The target is a bacterial cyclophilin TM1367-like domain-containing protein.

Target sequence: MIEPGKLVRVKIGDLTLNAELYRSDAAEDFWESLPQSGTVNRWGQEVYAAIPLQLEPTAEDREVVFVGELAYWPPGSALCVFWGPTPASRSPEEIRAASKVIPLGRLRIVPTPDLDSSQAGDTITVERAE

Starting nanobody, numbered sequentially along the chain: QVQLVESGGGLVQAGGSLRLSCAASGRTISNYDMAWFRQAPGKEREFVAAVFVTGVPVYADSVKGRFTISRDNAKNTVFLQMNSLKPEDTAVYYCAAAENRGSGNKGGGPDYWGQGTQVTVSS

A model of the two together, with the target as the first chain:
Amino acid sequence: MIEPGKLVRVKIGDLTLNAELYRSDAAEDFWESLPQSGTVNRWGQEVYAAIPLQLEPTAEDREVVFVGELAYWPPGSALCVFWGPTPASRSPEEIRAASKVIPLGRLRIVPTPDLDSSQAGDTITVERAE
Amino acid sequence: QVQLVESGGGLVQAGGSLRLSCAASGRTISNYDMAWFRQAPGKEREFVAAVFVTGVPVYADSVKGRFTISRDNAKNTVFLQMNSLKPEDTAVYYCAAAENRGSGNKGGGPDYWGQGTQVTVSS
Repeated sequence: MIEPGKLVRVKIGDLTLNAELYRSDAAEDFWESLPQSGTVNRWGQEVYAAIPLQLEPTAEDREVVFVGELAYWPPGSALCVFWGPTPASRSPEEIRAASKVIPLGRLRIVPTPDLDSSQAGDTITVERAE
Repeated sequence: QVQLVESGGGLVQAGGSLRLSCAASGRTISNYDMAWFRQAPGKEREFVAAVFVTGVPVYADSVKGRFTISRDNAKNTVFLQMNSLKPEDTAVYYCAAAENRGSGNKGGGPDYWGQGTQVTVSS
């Protein structure tokens, strides 16, 4: 049975987005840790930011992700938001992390031009939405 | 523009070691995530390792535990220490850079590439 995930609000600088978390153990741990905040770094059409959360690797970890996917990147203890190709991508259609990430959820709407305007040094925050 | 020049490649027997260097010019690498890729004949270019501006290193599973990436921002240089080399490590190794600030390559891949250095591991 697939149930709707929990809704979170993601803010990157002045940009506010809604995302729906998966129903995985990792996504539940992330939800329980909210609110989270970090300083943005860019890596192609991705932002990542270190957060004070440690998640364990899972069987669902993957290098290739979906457009608008939220994930946790263990090497940097980082929350990631992907919306397009990265330096690790092998084609314009592939969204690839530098190494396996733990999937957490998906943005409901992916405003690529607004996401492209995010800058290293911006603050990213994630909080539970009502 | 950033220009990247690799050196340190060569012929080495299996089990041996090599240390690759990547000298950058034009811009300081302090704002770039730096990476090594490799390409064997007839195969697609593949990711080997990266070291992010944060200092965090990442490795492909095939090289983890054998290769070490490092950066020296003062010398504008990136290194790849390759130990316990295997014949399947034979490839042209490319240094690459991805800008950590502002716009990047929208089509994917790093923003800048070196010309490559050949590594050949004999059995």

Every structure and every change in binding described here is a computational prediction, not a measurement.

The first candidate carries p.Phe52Ile in the nanobody's CDR2 loop, and predicted affinity decreases sharply. In the starting design, Phe52 nestles against the target's Trp43, Tyr48, Trp73 and Ala98. With isoleucine, the nanobody can no longer be placed reliably on the target. Isoleucine is also hydrophobic, but its short, branched side chain probably cannot replace a flat ring among these mostly aromatic neighbors. The starting design remains the current lead.

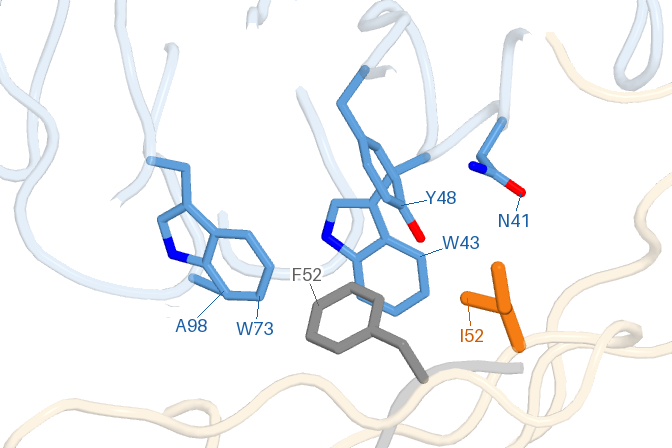
The p.Phe52Ile site, with the old side chain in gray, the new one in orange, and target residues including Trp43, Tyr48 and Trp73 in blue. These views use one predicted model apiece and draw its polar contacts as dashes; some don't hold up in repeat predictions, and the text doesn't count them.

In CDR3, p.Asn100Phe is strongly disfavored by the calculation. The original asparagine forms a hydrogen bond with the backbone of target Arg42. A phenylalanine side chain cannot make that bond and needs considerably more room, either of which could explain why no convincing complex emerges.

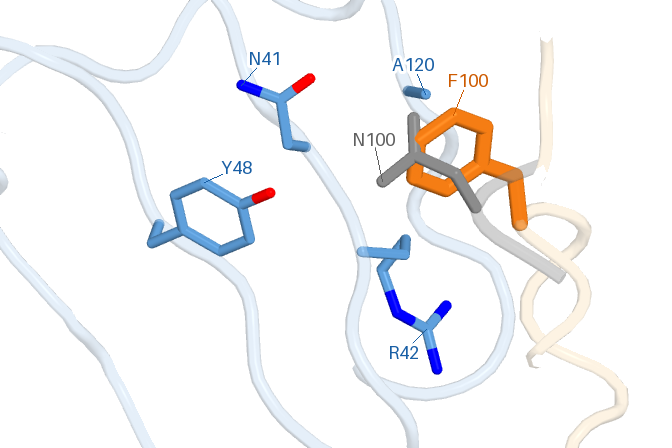
The p.Asn100Phe substitution beside target Asn41, Arg42, Tyr48 and Ala120.

Computed binding goes down with p.Gly109Leu, further along CDR3. Gly109 makes a backbone-to-backbone hydrogen bond with target Thr86, whereas leucine finds no lasting partner. Other contacts shift as well: nanobody Phe47 meets target Ala88, nanobody Ala50 meets target Trp43, and nanobody Ala98 leaves target Pro87 for Trp43. The new packing apparently does not make up for what is lost along the target's loop.

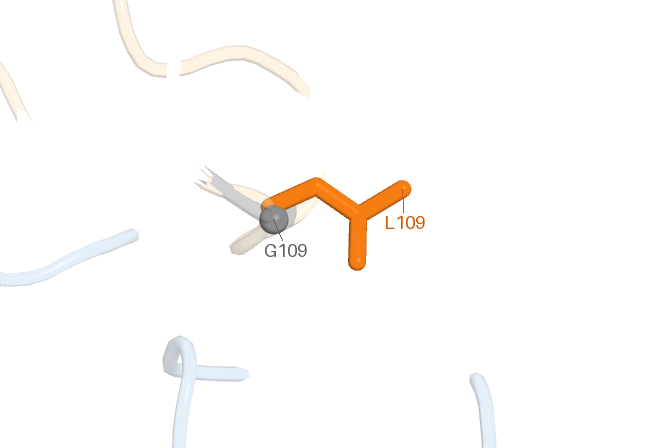
The p.Gly109Leu site, with the earlier nanobody superimposed on the new pose.

A much smaller substitution at that position, p.Gly109Ser, is also expected to hurt. Serine keeps no consistent contact, so the bond to target Thr86 disappears, and nanobody Ala98 again parts from target Pro87. Nanobody Ala50 and Asn105 pick up target Trp43 and Gly44, respectively. Since both replacements lose the same bond, it likely depends on the close approach or backbone angles that glycine allows.

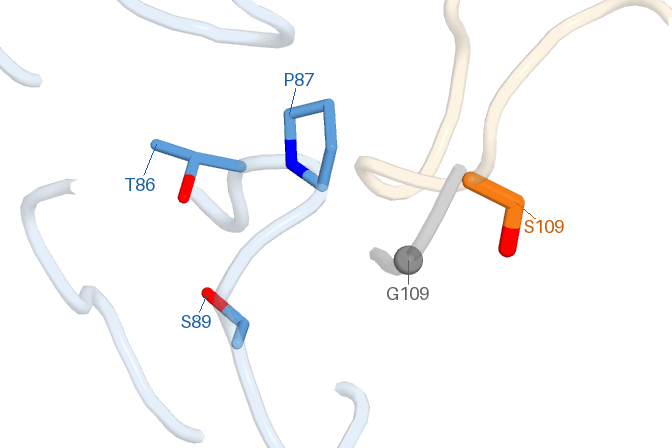
A view of p.Gly109Ser with target Thr86, Pro87 and Ser89.

The next candidate, p.Asn100Asp, is predicted to be very harmful. Aspartate is almost the same shape as asparagine, yet it yields no dependable binding arrangement. It swaps a neutral amide for a negatively charged group that cannot donate a hydrogen bond, which suggests that Asn100 serves as the donor to the backbone of target Arg42.

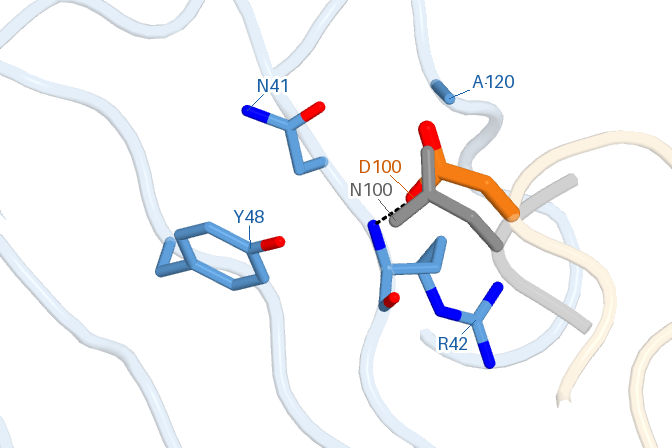
Target Asn41, Arg42, Tyr48 and Ala120 around p.Asn100Asp.

With p.Phe52Tyr, computed binding goes down steeply. The ring that lies against target Trp43, Tyr48, Trp73 and Ala98 gains only a hydroxyl, but the nanobody's position becomes uncertain. Aromatic character alone seems insufficient here. The site may lack either the space for that oxygen or a hydrogen-bonding partner to satisfy it.

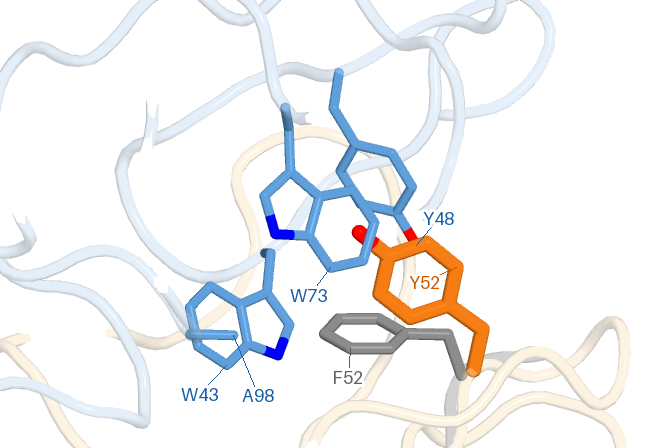
The p.Phe52Tyr variant overlaid on the earlier pose, with target Trp43, Tyr48, Trp73 and Ala98.

The calculation also heavily disfavors p.Phe52Leu. Leucine is a common stand-in for phenylalanine, but here it gives no trustworthy fit. It preserves the nonpolar character while giving up the broad, flat surface that presumably suits the target's two tryptophans and tyrosine.

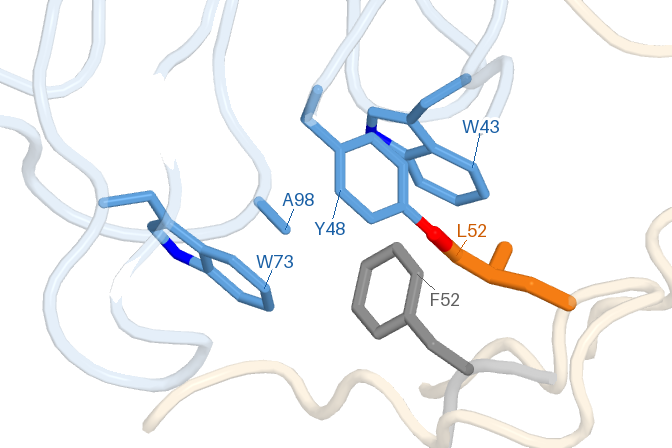
The p.Phe52Leu substitution among target Trp43, Tyr48, Trp73 and Ala98.

Predicted affinity increases with p.Pro110His in CDR3. The original proline rests against target Pro87. Histidine keeps that packing and adds a hydrogen bond to the backbone of the same residue. Proline has no hydrogen-bond donor, so the gain plausibly comes from a residue that can both cover the target's ring and engage its polar backbone. This candidate becomes the current lead.

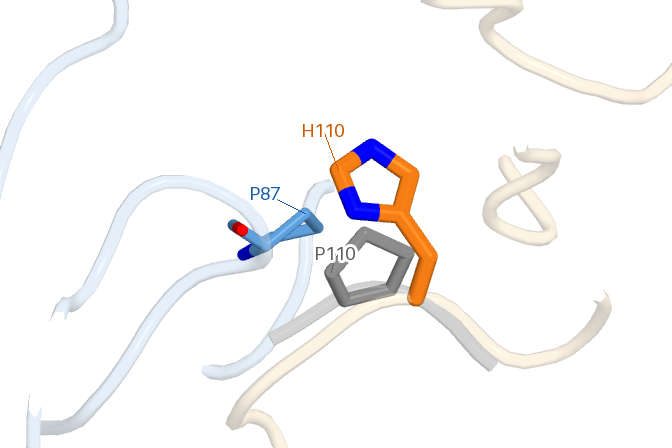
The p.Pro110His substitution next to target Pro87.

On that new background, p.Gly108Asn is expected to hurt considerably. Gly108 in CDR3 only grazes target Pro85 and Thr86, and asparagine merely brushes Pro85. More tellingly, neighboring Gly109 loses its backbone bond to target Thr86, although nanobody Asn100 gains a hydrogen bond to target Asn41. A glycine with little contact of its own may still matter by letting the loop take the shape its neighbor needs.

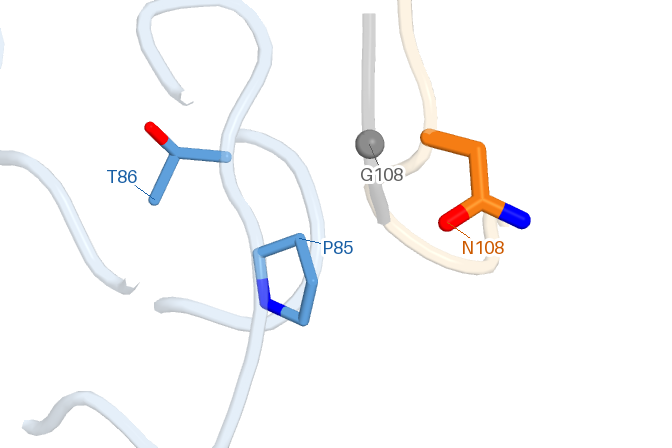
A close view of p.Gly108Asn with target Pro85 and Thr86.

Back in CDR2, p.Phe52Trp brings a large decrease in predicted affinity. Where phenylalanine fits against target Trp43, Tyr48, Trp73 and Ala98, tryptophan leaves the complex poorly defined. Its double ring is probably too big. With aliphatic and larger aromatic replacements all faring badly, this site appears to select for phenylalanine's particular shape.

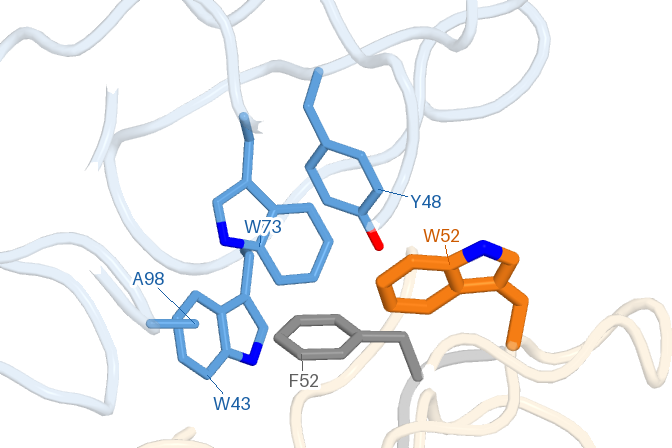
Target Trp43, Tyr48, Trp73 and Ala98 surrounding p.Phe52Trp.

Another CDR2 substitution, p.Val58Leu, is favored by the calculation. In the current lead, valine leans on target Trp73, while leucine settles against target Ala98 and Ser99. Its extra reach may fill this part of the interface better. Nanobody Asn100 also gains a hydrogen bond to target Asn41, so the benefit need not be entirely local. Leu58 joins His110 in the current lead.

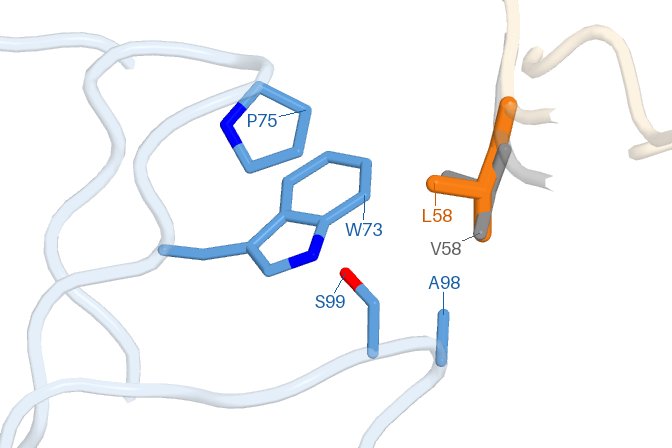
The p.Val58Leu site with target Trp73, Pro75, Ala98 and Ser99.

Tried again on this updated lead, p.Asn100Asp sends computed binding far down. Asparagine now bonds to both target Asn41 and the backbone of target Arg42, and aspartate once more produces no credible complex. The improvements at nanobody positions 58 and 110 evidently do not make the amide dispensable.

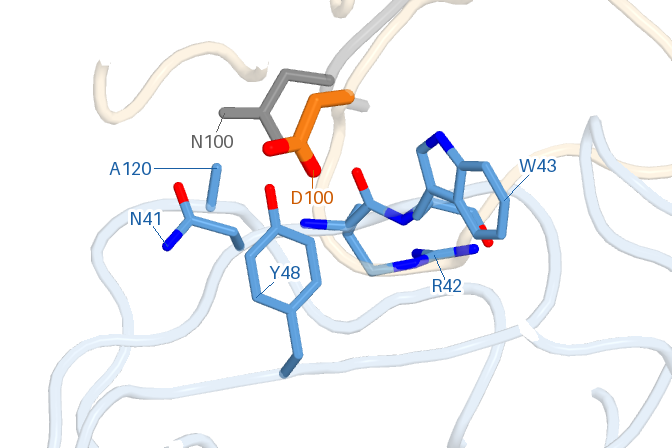
The p.Asn100Asp variant placed on the earlier pose, near target Asn41, Arg42 and Trp43.

Its longer relative, p.Asn100Glu, is likewise predicted to be highly harmful. No reliable structure remains to show what becomes of the bonds to target Asn41 and Arg42. Glutamate reaches further than aspartate but shares its charge and its lack of a donor, so extra length seems to be no remedy.

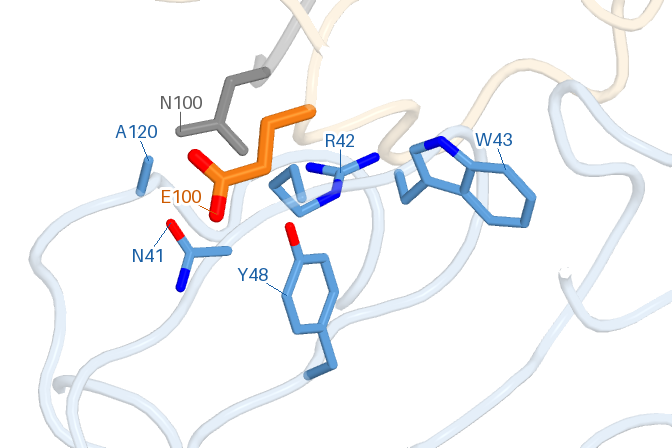
An overlay of p.Asn100Glu on the earlier pose, showing target Asn41, Arg42 and Tyr48.

Nearby in CDR3, predicted affinity decreases greatly with p.Gly102His. The glycine makes only glancing contact with target Arg42 and Gly44, yet histidine leaves the nanobody without a well-defined placement. Such light contacts do not explain the size of the loss. A bulky ring might crowd the target or restrict the bend of the loop.

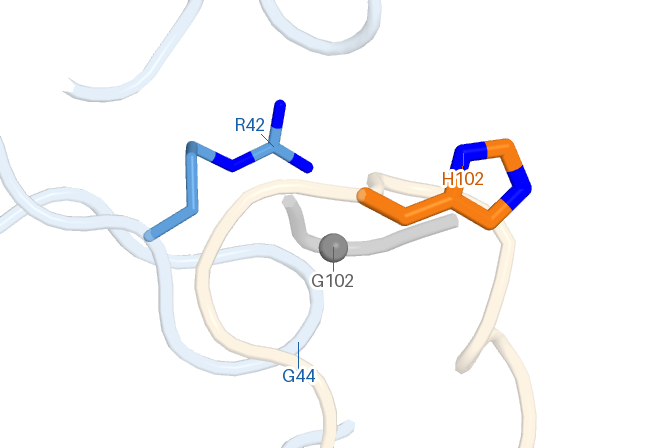
The p.Gly102His variant superimposed on the earlier pose, beside target Arg42 and Gly44.

The candidate with p.Leu58Asn is disfavored by the calculation. Leucine simply sits against target Ala98 and Ser99. Asparagine touches target Trp73 and Ala98, and forms hydrogen bonds with the target's Ala98 backbone and Ser99. That looks like a richer interaction, but an amide must give up bonds to water when it enters an interface, and the new ones may not repay the cost. Leucine stays.

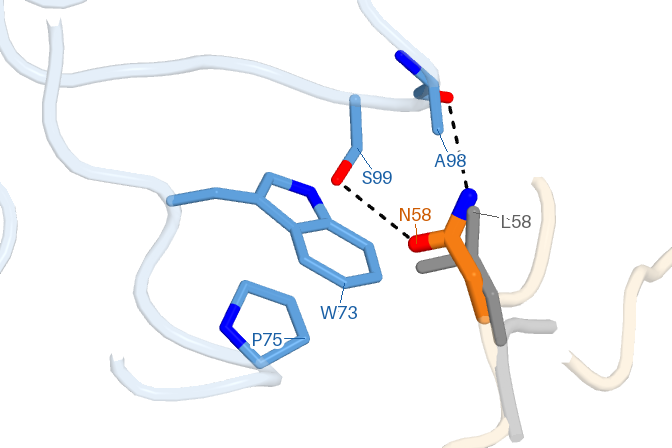
The p.Leu58Asn substitution facing target Trp73, Pro75, Ala98 and Ser99.

In CDR1, p.Asp33His makes computed binding go up substantially. Aspartate contacts just target Trp43. Histidine retains that contact, extends to target Tyr48 and forms a hydrogen bond with the backbone of target Arg42. Its ring is probably a better neighbor for these aromatic residues than a charged carboxylate, while its nitrogens still allow polar bonding. The current lead now carries His33 alongside Leu58 and His110.

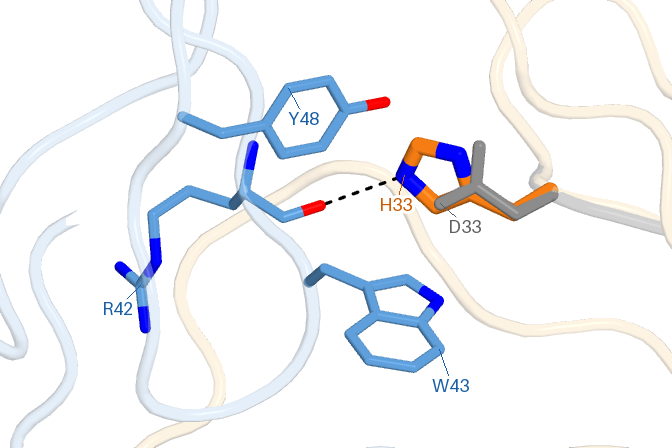
A view of p.Asp33His with target Arg42, Trp43 and Tyr48.

A positive charge, introduced by p.Asn100Lys, is expected to hurt badly. In the current lead, Asn100 both lies against and bonds to target Asn41, while holding the backbone of target Arg42. Lysine gives no convincing bound structure, even though it can donate hydrogen bonds. The site appears to need a donor in the short, neutral form that asparagine provides.

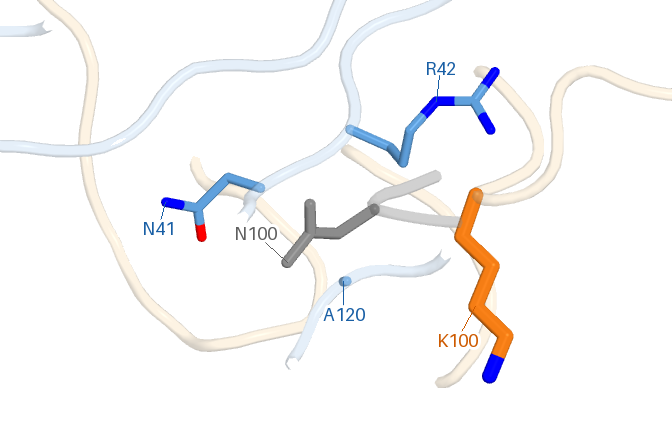
Target Asn41, Arg42 and Ala120 near p.Asn100Lys.

With p.Leu58Phe, predicted affinity decreases sharply. Leucine at this stage contacts target Trp73, Ala98 and Ser99. Phenylalanine keeps the first two but trades Ser99 for target Trp43, and over in CDR3, His110 loses its hydrogen bond to the backbone of target Pro87. The larger ring may nudge the nanobody out of its best alignment. The current lead is unchanged.

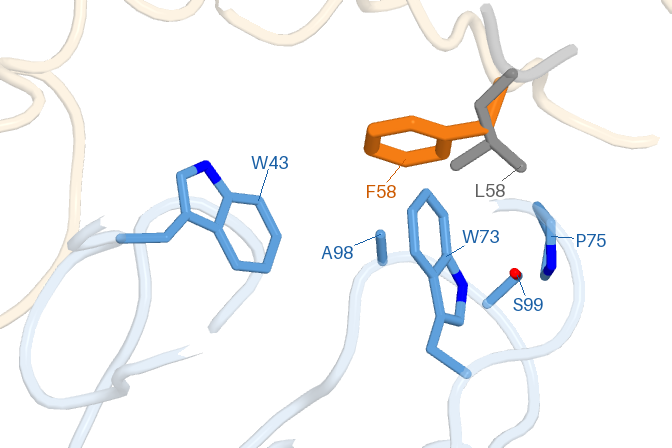
The p.Leu58Phe site with target Trp43, Trp73, Pro75, Ala98 and Ser99.

The best design overall combines p.Asp33His, p.Val58Leu and p.Pro110His. The calculation strongly favors it over the starting nanobody, and its interface is predicted with confidence.

Final sequence: QVQLVESGGGLVQAGGSLRLSCAASGRTISNYHMAWFRQAPGKEREFVAAVFVTGVPLYADSVKGRFTISRDNAKNTVFLQMNSLKPEDTAVYYCAAAENRGSGNKGGGHDYWGQGTQVTVSS

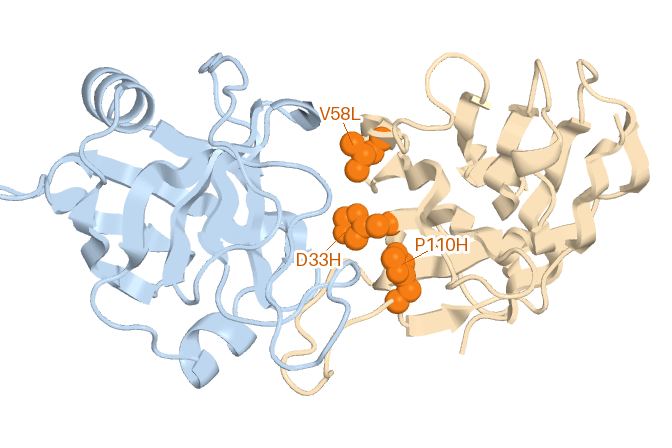
The complete final complex, with the target in pale blue, the nanobody in pale orange, and the side chains that differ from the start as orange spheres.

Against this target, the predictions favor a binder that closely fits the aromatic patch of Trp43, Tyr48 and Trp73. On the nanobody, that means phenylalanine at position 52 and histidine at 33, where a ring can pack while also bonding to the target's backbone. Position 58 does best with a medium-sized hydrophobic side chain, leucine. Nanobody Val56 also covers target Trp73, Pro75 and Gly76, though alternatives there are untested.

In CDR3, the predictions favor hydrogen bonds to the target's backbone: nanobody Asn100 to target Arg42, Gly109 to target Thr86, and His110 to target Pro87, which nanobody Ala98 also rests against. These call for a short neutral amide at 100, no side chain at 109, and a ring capable of hydrogen bonding at 110.

The changes to avoid, according to the calculation, are reshaping the nanobody's Phe52, putting charge or bulk at 100, placing a polar amide or a large ring at 58, and adding side chains to the glycines at 102, 108 and 109, even where they hardly meet the target.